Mutating an antibody Fv against a PTS sugar transporter IIB subunit

The starting antibody covered a glycine-rich loop, the largely hydrophobic helix that follows it, and neighbouring strand and loop residues on PTS sugar transporter subunit IIB from Treponema phagedenis. All structures and outcomes below were computed, and none was measured.

Target sequence: MKILIVCGSGLGSSFMMEMNVKNILEAEGISGIEVDHTDLSSAKGMQADLYIGTRDITNQFTDFPGEILSLSNMIDKDYIKTELLKKLKEMNVI

Starting Fv: VH: QVQLVQSGAEVKKPGASVKVSCKASGYNILSALQHWVRQAPGQGLEWIGEFLPDKGIRNYNEKFKSKATMTVDTSTNTAYMELSSLRSEDTAVYYCASIYVDPDDDFAMYWGQGTLVTVSS VL: DIQMTQSPSSLSASVGDRVTITCSASSSVDAVYWYQQKPGKAPKLLIYDDGYLMSGVPSRFSGSGSGTDYTFTISSLQPEDIATYYCQQEHDDLYTFGQGTKVEIK

Antibody residues are marked HC (heavy chain) or LC (light chain) and numbered sequentially along each chain; unmarked residues belong to the target. Each design was built on and compared with the best so far, called the reference.

1. HC Lys55Glu + LC Asp93Asn. The lysine had formed a salt bridge with Asp36 and rested against His37, while the aspartate had hydrogen-bonded to the Leu11 backbone. The design ranked worse than the starting Fv and was dropped. It could not be placed reliably on the target, but a carboxylate facing Asp36 would plausibly turn attraction into repulsion.

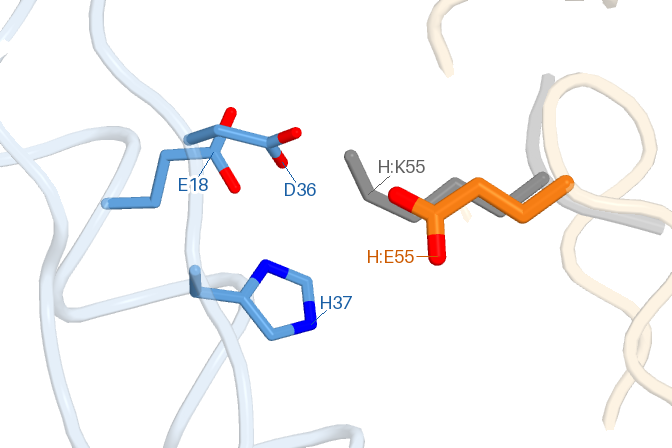
HC Lys55Glu overlaid on the reference pose, with the old side chain gray, the new one orange, and target Glu18, Asp36 and His37 blue. The close-ups each come from a single predicted structure, whose polar contacts are dashed; a bond that most other predictions lack is treated as absent in the text.

2. HC Pro103Leu + LC Tyr52Gln + LC Asp93Ser. The proline had touched Glu26, the tyrosine had hydrogen-bonded to the backbone from Ile75 to Lys77, and the aspartate to that of Leu11. This combination scored below the reference. Serine preserved the Leu11 bond, but leucine only grazed Glu26 and glutamine kept just an Ile75 contact. Losing the tyrosine's hydrogen bonds may have contributed.

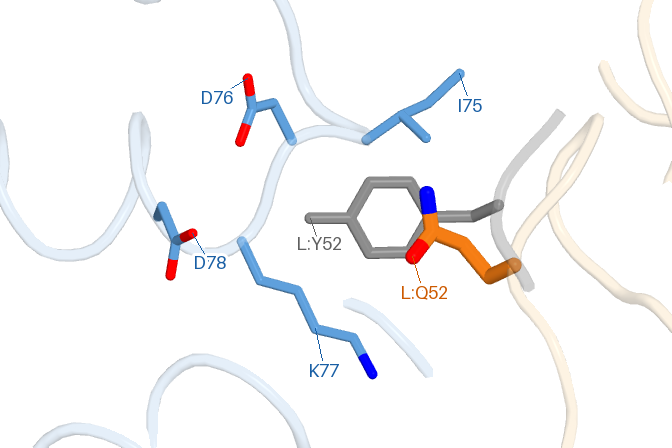
LC Tyr52Gln beside target Ile75 to Asp78.

3. HC Ala32Pro + LC Asp93Gly. The alanine, in CDR-H1, had brushed Phe15, and the aspartate had bonded to the Leu11 backbone. The modelled interface deteriorated, and the reference stood. No dependable pose emerged. Proline restricts a backbone and glycine loosens it, so either could have disturbed its loop.

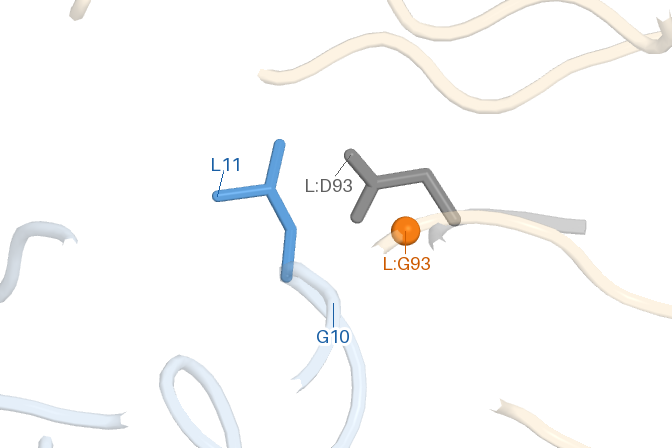
LC Asp93Gly near target Gly10 and Leu11.

4. HC Phe107Leu + LC Glu90Trp + LC Tyr95Leu. The phenylalanine had lain against Met16. In CDR-L3, the glutamate had hydrogen-bonded to the backbone from Leu11 to Ser13 and to the Ser13 hydroxyl, and the tyrosine to the Gly12 backbone. The design ranked far worse and was discarded. Its placement was uncertain, though removing two polar partners of the glycine-rich loop was a likely cause.

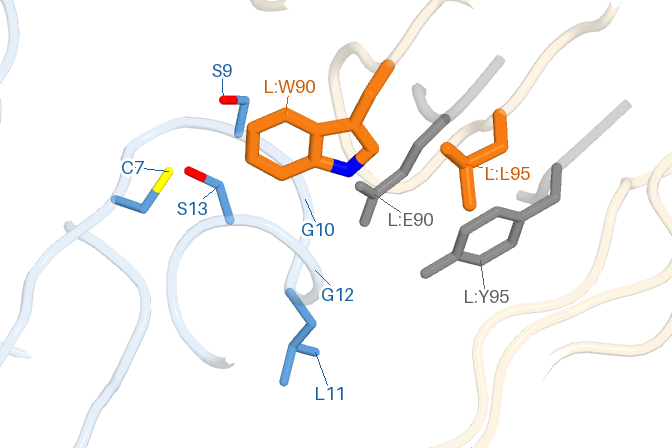
LC Glu90Trp + LC Tyr95Leu with target Cys7 and Ser9 to Ser13.

5. HC Ile57Tyr + HC Ile99Trp + LC Tyr52Leu. The isoleucines had contacted Leu11 and Phe15 respectively, and the tyrosine the stretch from Ile75 to Lys77. The design scored level with the reference and was not adopted. The new tyrosine still met Leu11, and tryptophan reached Gly12, Phe15 and Met16. Leucine retained only Ile75, and hydrogen bonds from LC Tyr33 to Ser13 and LC Glu90 to Leu11 disappeared. Added packing may have offset the polar losses.

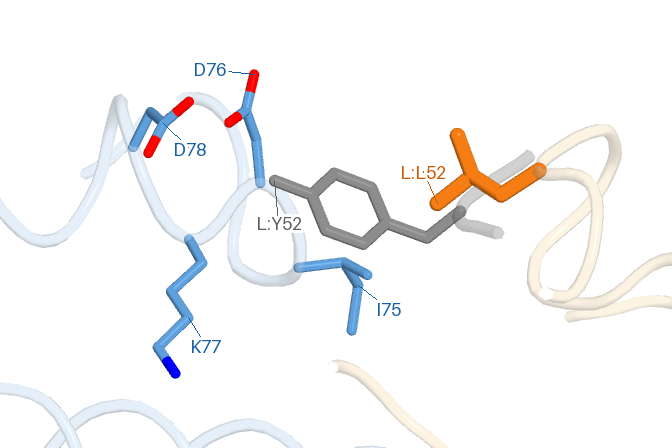
LC Tyr52Leu beside target Ile75 to Asp78.

6. LC Ala31Val. This CDR-L1 alanine had made only glancing contact with Ser13. The design scored above the reference and replaced it. Valine merely skimmed Ser9 and Ser13, but elsewhere HC Lys55 gained a salt bridge to Glu18, LC Tyr48 met Ile75, and LC Asp92 formed a backbone bond with Ser9. LC Tyr33 lost its hold on Ser13 and Met16. The benefit was probably indirect, through a small shift in how the Fv sat.

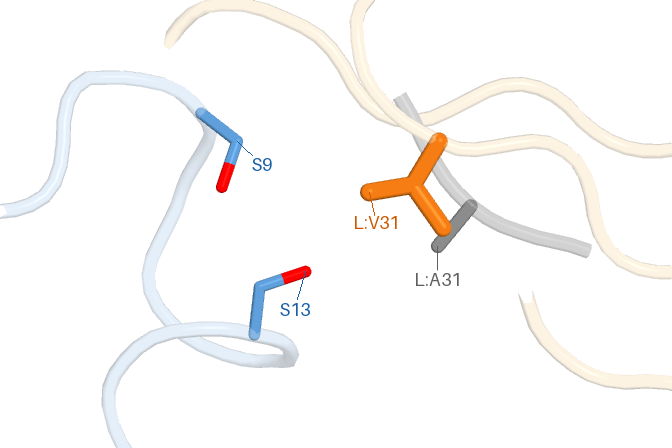
LC Ala31Val near target Ser9 and Ser13.

7. HC Leu52Trp + HC Phe107Trp. The leucine had leaned on Leu11 and Phe15, and the phenylalanine on Met16. The modelled interface improved, and both mutations were carried forward. In CDR-H2, HC Trp52 kept the old contacts and extended to Glu18 and His37, while HC Trp107 in CDR-H3 stayed on Met16. Broader rings probably covered the hydrophobic helix face more fully, although neither mutation was tested alone.

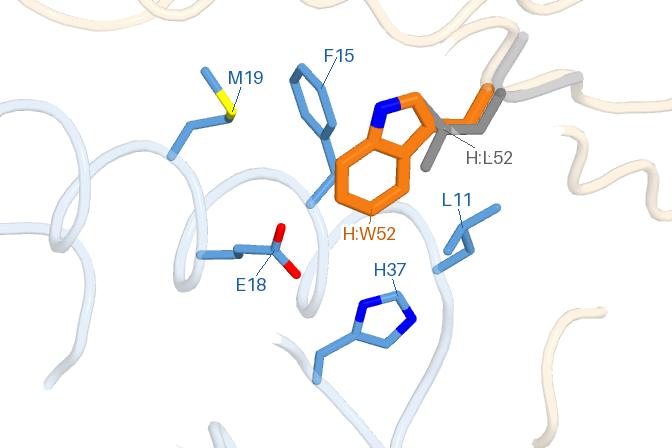
HC Leu52Trp among target Leu11, Phe15, Glu18, Met19 and His37.

8. LC Asp30His + LC Glu90Thr. The aspartate had touched Ser9, and the glutamate had hydrogen-bonded to Ser9, Ser13 and the Gly10 backbone. The pair scored far below the reference and was rejected. There was no trustworthy pose to inspect. Threonine is short and neutral, so it probably could not replace a carboxylate at the start of a helix, where exposed backbone NH groups favor negative charge.

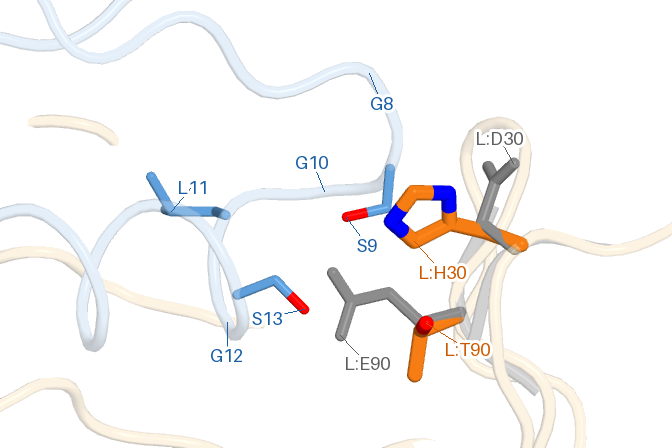
LC Asp30His + LC Glu90Thr overlaid on the reference pose, with target Gly8 to Ser13.

9. HC Ser31Asn. The serine had sat at the fringe of the interface, just within reach of Phe15. The ranking was essentially unchanged, so serine stayed. Asparagine only grazed Phe15 and Met19, suggesting that neither small polar side chain contributed much here.

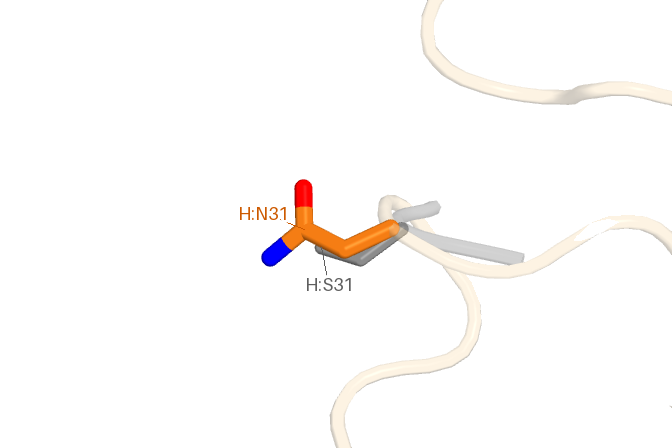
HC Ser31Asn, with no target residue near enough to draw.

10. HC Ile57Glu + HC Ile99Leu + LC His91Ser. The first isoleucine had contacted Leu11, the second Phe15 and Met16, and the histidine had scarcely reached Ser9. The design ranked better and became the reference. Glutamate hydrogen-bonded to His37, leucine kept both helix contacts, and serine made a backbone-to-backbone bond with Gly10. HC Glu50 and HC Asn59 also gained bonds to the target backbone, though a few contacts were lost elsewhere. The added hydrogen bonds plausibly helped, but no single mutation could be credited.

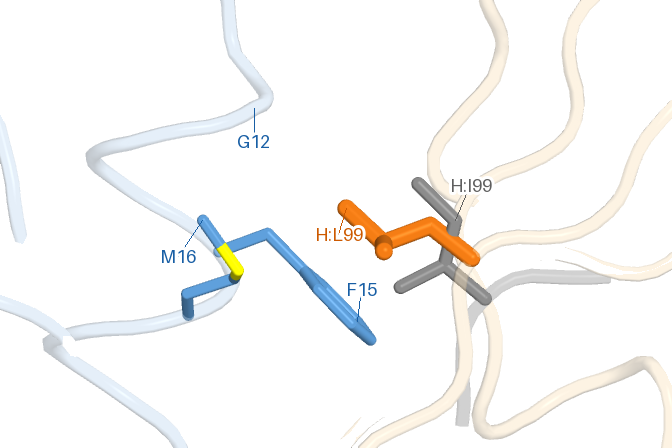
HC Ile99Leu with target Gly12, Phe15 and Met16.

11. HC Pro103Ser + LC Asp92Asn + LC Asp93Tyr. The proline had rested on Asn23 and LC Asp92 had hydrogen-bonded to Ser9, while LC Asp93 no longer had a stable partner. The modelled interface improved, and all three were kept. Tyrosine lay across Gly8, Gly10 and Leu11, hydrogen-bonding to Ser14 and the backbones of Cys7 and Ser9. Asparagine paired its backbone with those of Gly8 and Ser9, and serine made no lasting contact. Glycines leave a loop's backbone accessible, which probably suited a flat ring tipped with a hydroxyl, though the tyrosine's share was not isolated.

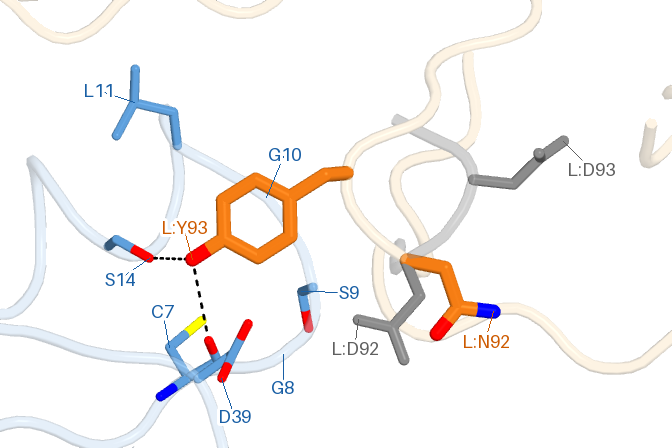
LC Asp92Asn + LC Asp93Tyr with target Cys7 to Leu11, Ser14 and Asp39, the previous Fv overlaid on the new pose.

12. HC Leu99Pro + LC Tyr93Lys. The leucine had pressed against Phe15 and Met16, and the tyrosine had engaged Cys7 through Leu11 as well as Ser14. This design ranked far worse, leaving the reference in place. Its pose was too uncertain to interpret. Proline may have distorted the base of CDR-H3, and flexible lysine offered neither the ring nor the hydroxyl of tyrosine.

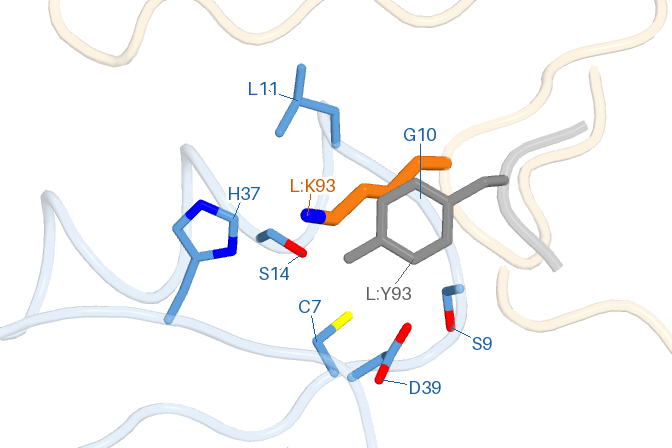
LC Tyr93Lys overlaid on the reference pose, near target Cys7, Leu11, Ser14, His37 and Asp39.

13. LC Asn92Ser + LC Tyr93His. The asparagine had made backbone bonds with Gly8 and Ser9, and the tyrosine had covered the same loop. The result scored below the reference and was set aside. Serine kept only the Gly8 bond, and histidine found no consistent contact. Its smaller ring probably lacked the reach to span the loop as tyrosine had.

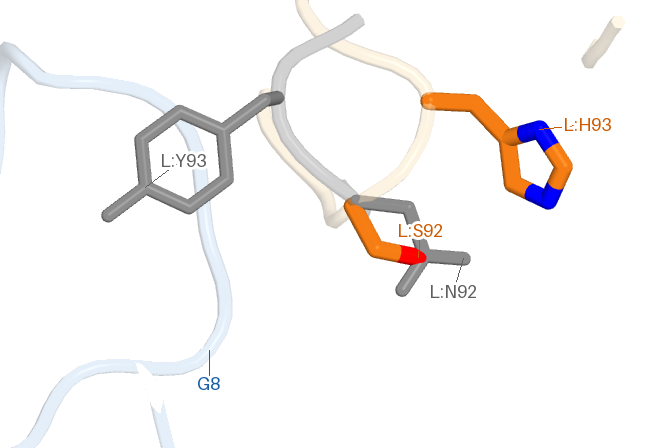
LC Asn92Ser + LC Tyr93His near target Gly8, the previous Fv overlaid on the new pose.

14. HC Glu57Leu + LC Tyr48Phe. The glutamate had touched Leu11 and hydrogen-bonded to His37. The tyrosine, a framework residue, had bonded to Ser13 while lying against Met16 and Ile75. The modelled interface deteriorated, and neither mutation was kept. Both replacements preserved the nonpolar contacts but lost the hydrogen bonds, and LC Tyr93 lost its bond to Ser14. Packing alone apparently did not make up for these polar links.

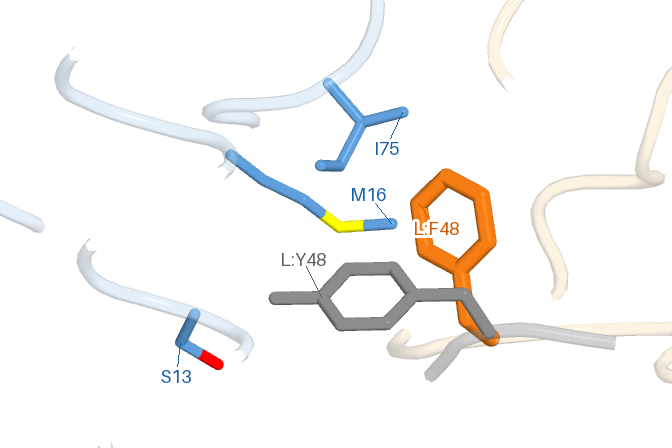
LC Tyr48Phe with target Ser13, Met16 and Ile75.

15. HC Leu33Trp + LC Tyr48Trp. The leucine had sat against Leu11 and Phe15, and the tyrosine had engaged Ser13, Met16 and Ile75. The design ranked worse and was not retained. HC Trp33 added a Gly12 contact, but LC Trp48 gave up Ile75 and the Ser13 hydrogen bond. Among other shifts, HC Trp52 left Leu11 and HC Asp105 lost its salt bridge to Lys77. The extra bulk may have displaced neighbouring side chains.

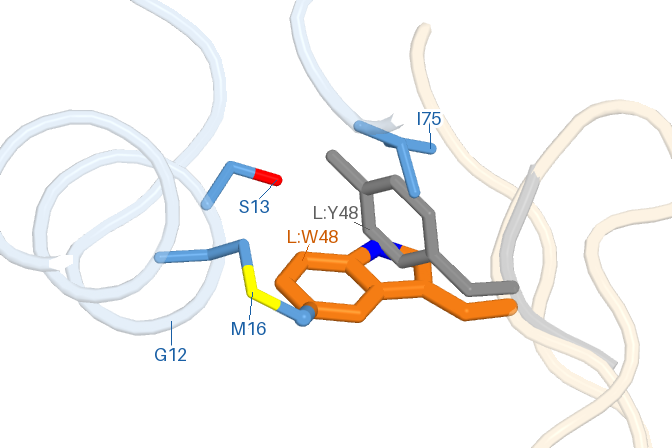
LC Tyr48Trp with target Gly12, Ser13, Met16 and Ile75.

Design 11 was the best overall, ranking far better than the starting Fv with a confidently predicted interface. It carried HC Leu52Trp + HC Ile57Glu + HC Ile99Leu + HC Pro103Ser + HC Phe107Trp + LC Ala31Val + LC His91Ser + LC Asp92Asn + LC Asp93Tyr.

Final Fv: VH: QVQLVQSGAEVKKPGASVKVSCKASGYNILSALQHWVRQAPGQGLEWIGEFWPDKGERNYNEKFKSKATMTVDTSTNTAYMELSSLRSEDTAVYYCASLYVDSDDDWAMYWGQGTLVTVSS VL: DIQMTQSPSSLSASVGDRVTITCSASSSVDVVYWYQQKPGKAPKLLIYDDGYLMSGVPSRFSGSGSGTDYTFTISSLQPEDIATYYCQQESNYLYTFGQGTKVEIK

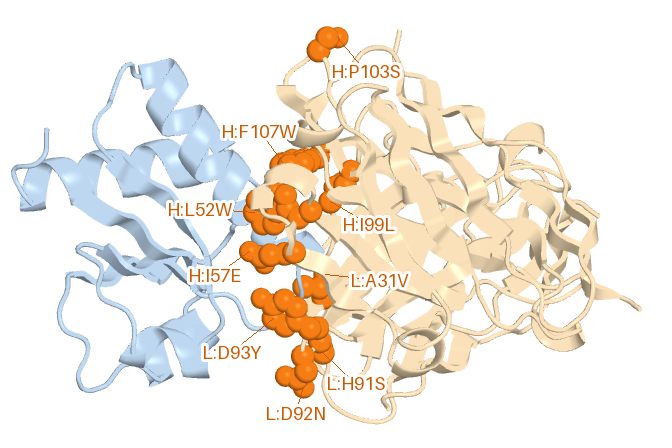
The final complex, with the target pale blue, the Fv pale orange, and side chains that differ from the start as orange spheres.

Along the target's glycine-rich loop, the predictions favored hydrogen-bonding partners: carboxylates at LC Glu90 and HC Glu50, tyrosines at LC 93 and LC 95, and backbone pairing through LC Ser91 and LC Asn92. Valine was preferred to alanine nearby at LC 31. Over Leu11, Phe15 and Met16 they favored hydrophobic cover, with leucines at HC 33 and HC 99 and tryptophans at HC 52 and HC 107. Around that patch they favored matched polar groups: HC Lys55 with Glu18 and Asp36, HC Glu57 with His37, HC Asp105 with Lys77, and LC Tyr48 with Ser13.

The changes to avoid were all tested in combinations, so their individual costs remained uncertain. Every design that replaced LC Glu90 ranked far worse, and both that replaced LC Tyr93 lost ground. The predictions also disfavored designs that reversed the charge of HC Lys55, removed the LC Tyr48 hydroxyl, enlarged HC Leu33, or put proline at HC 32 or HC 99.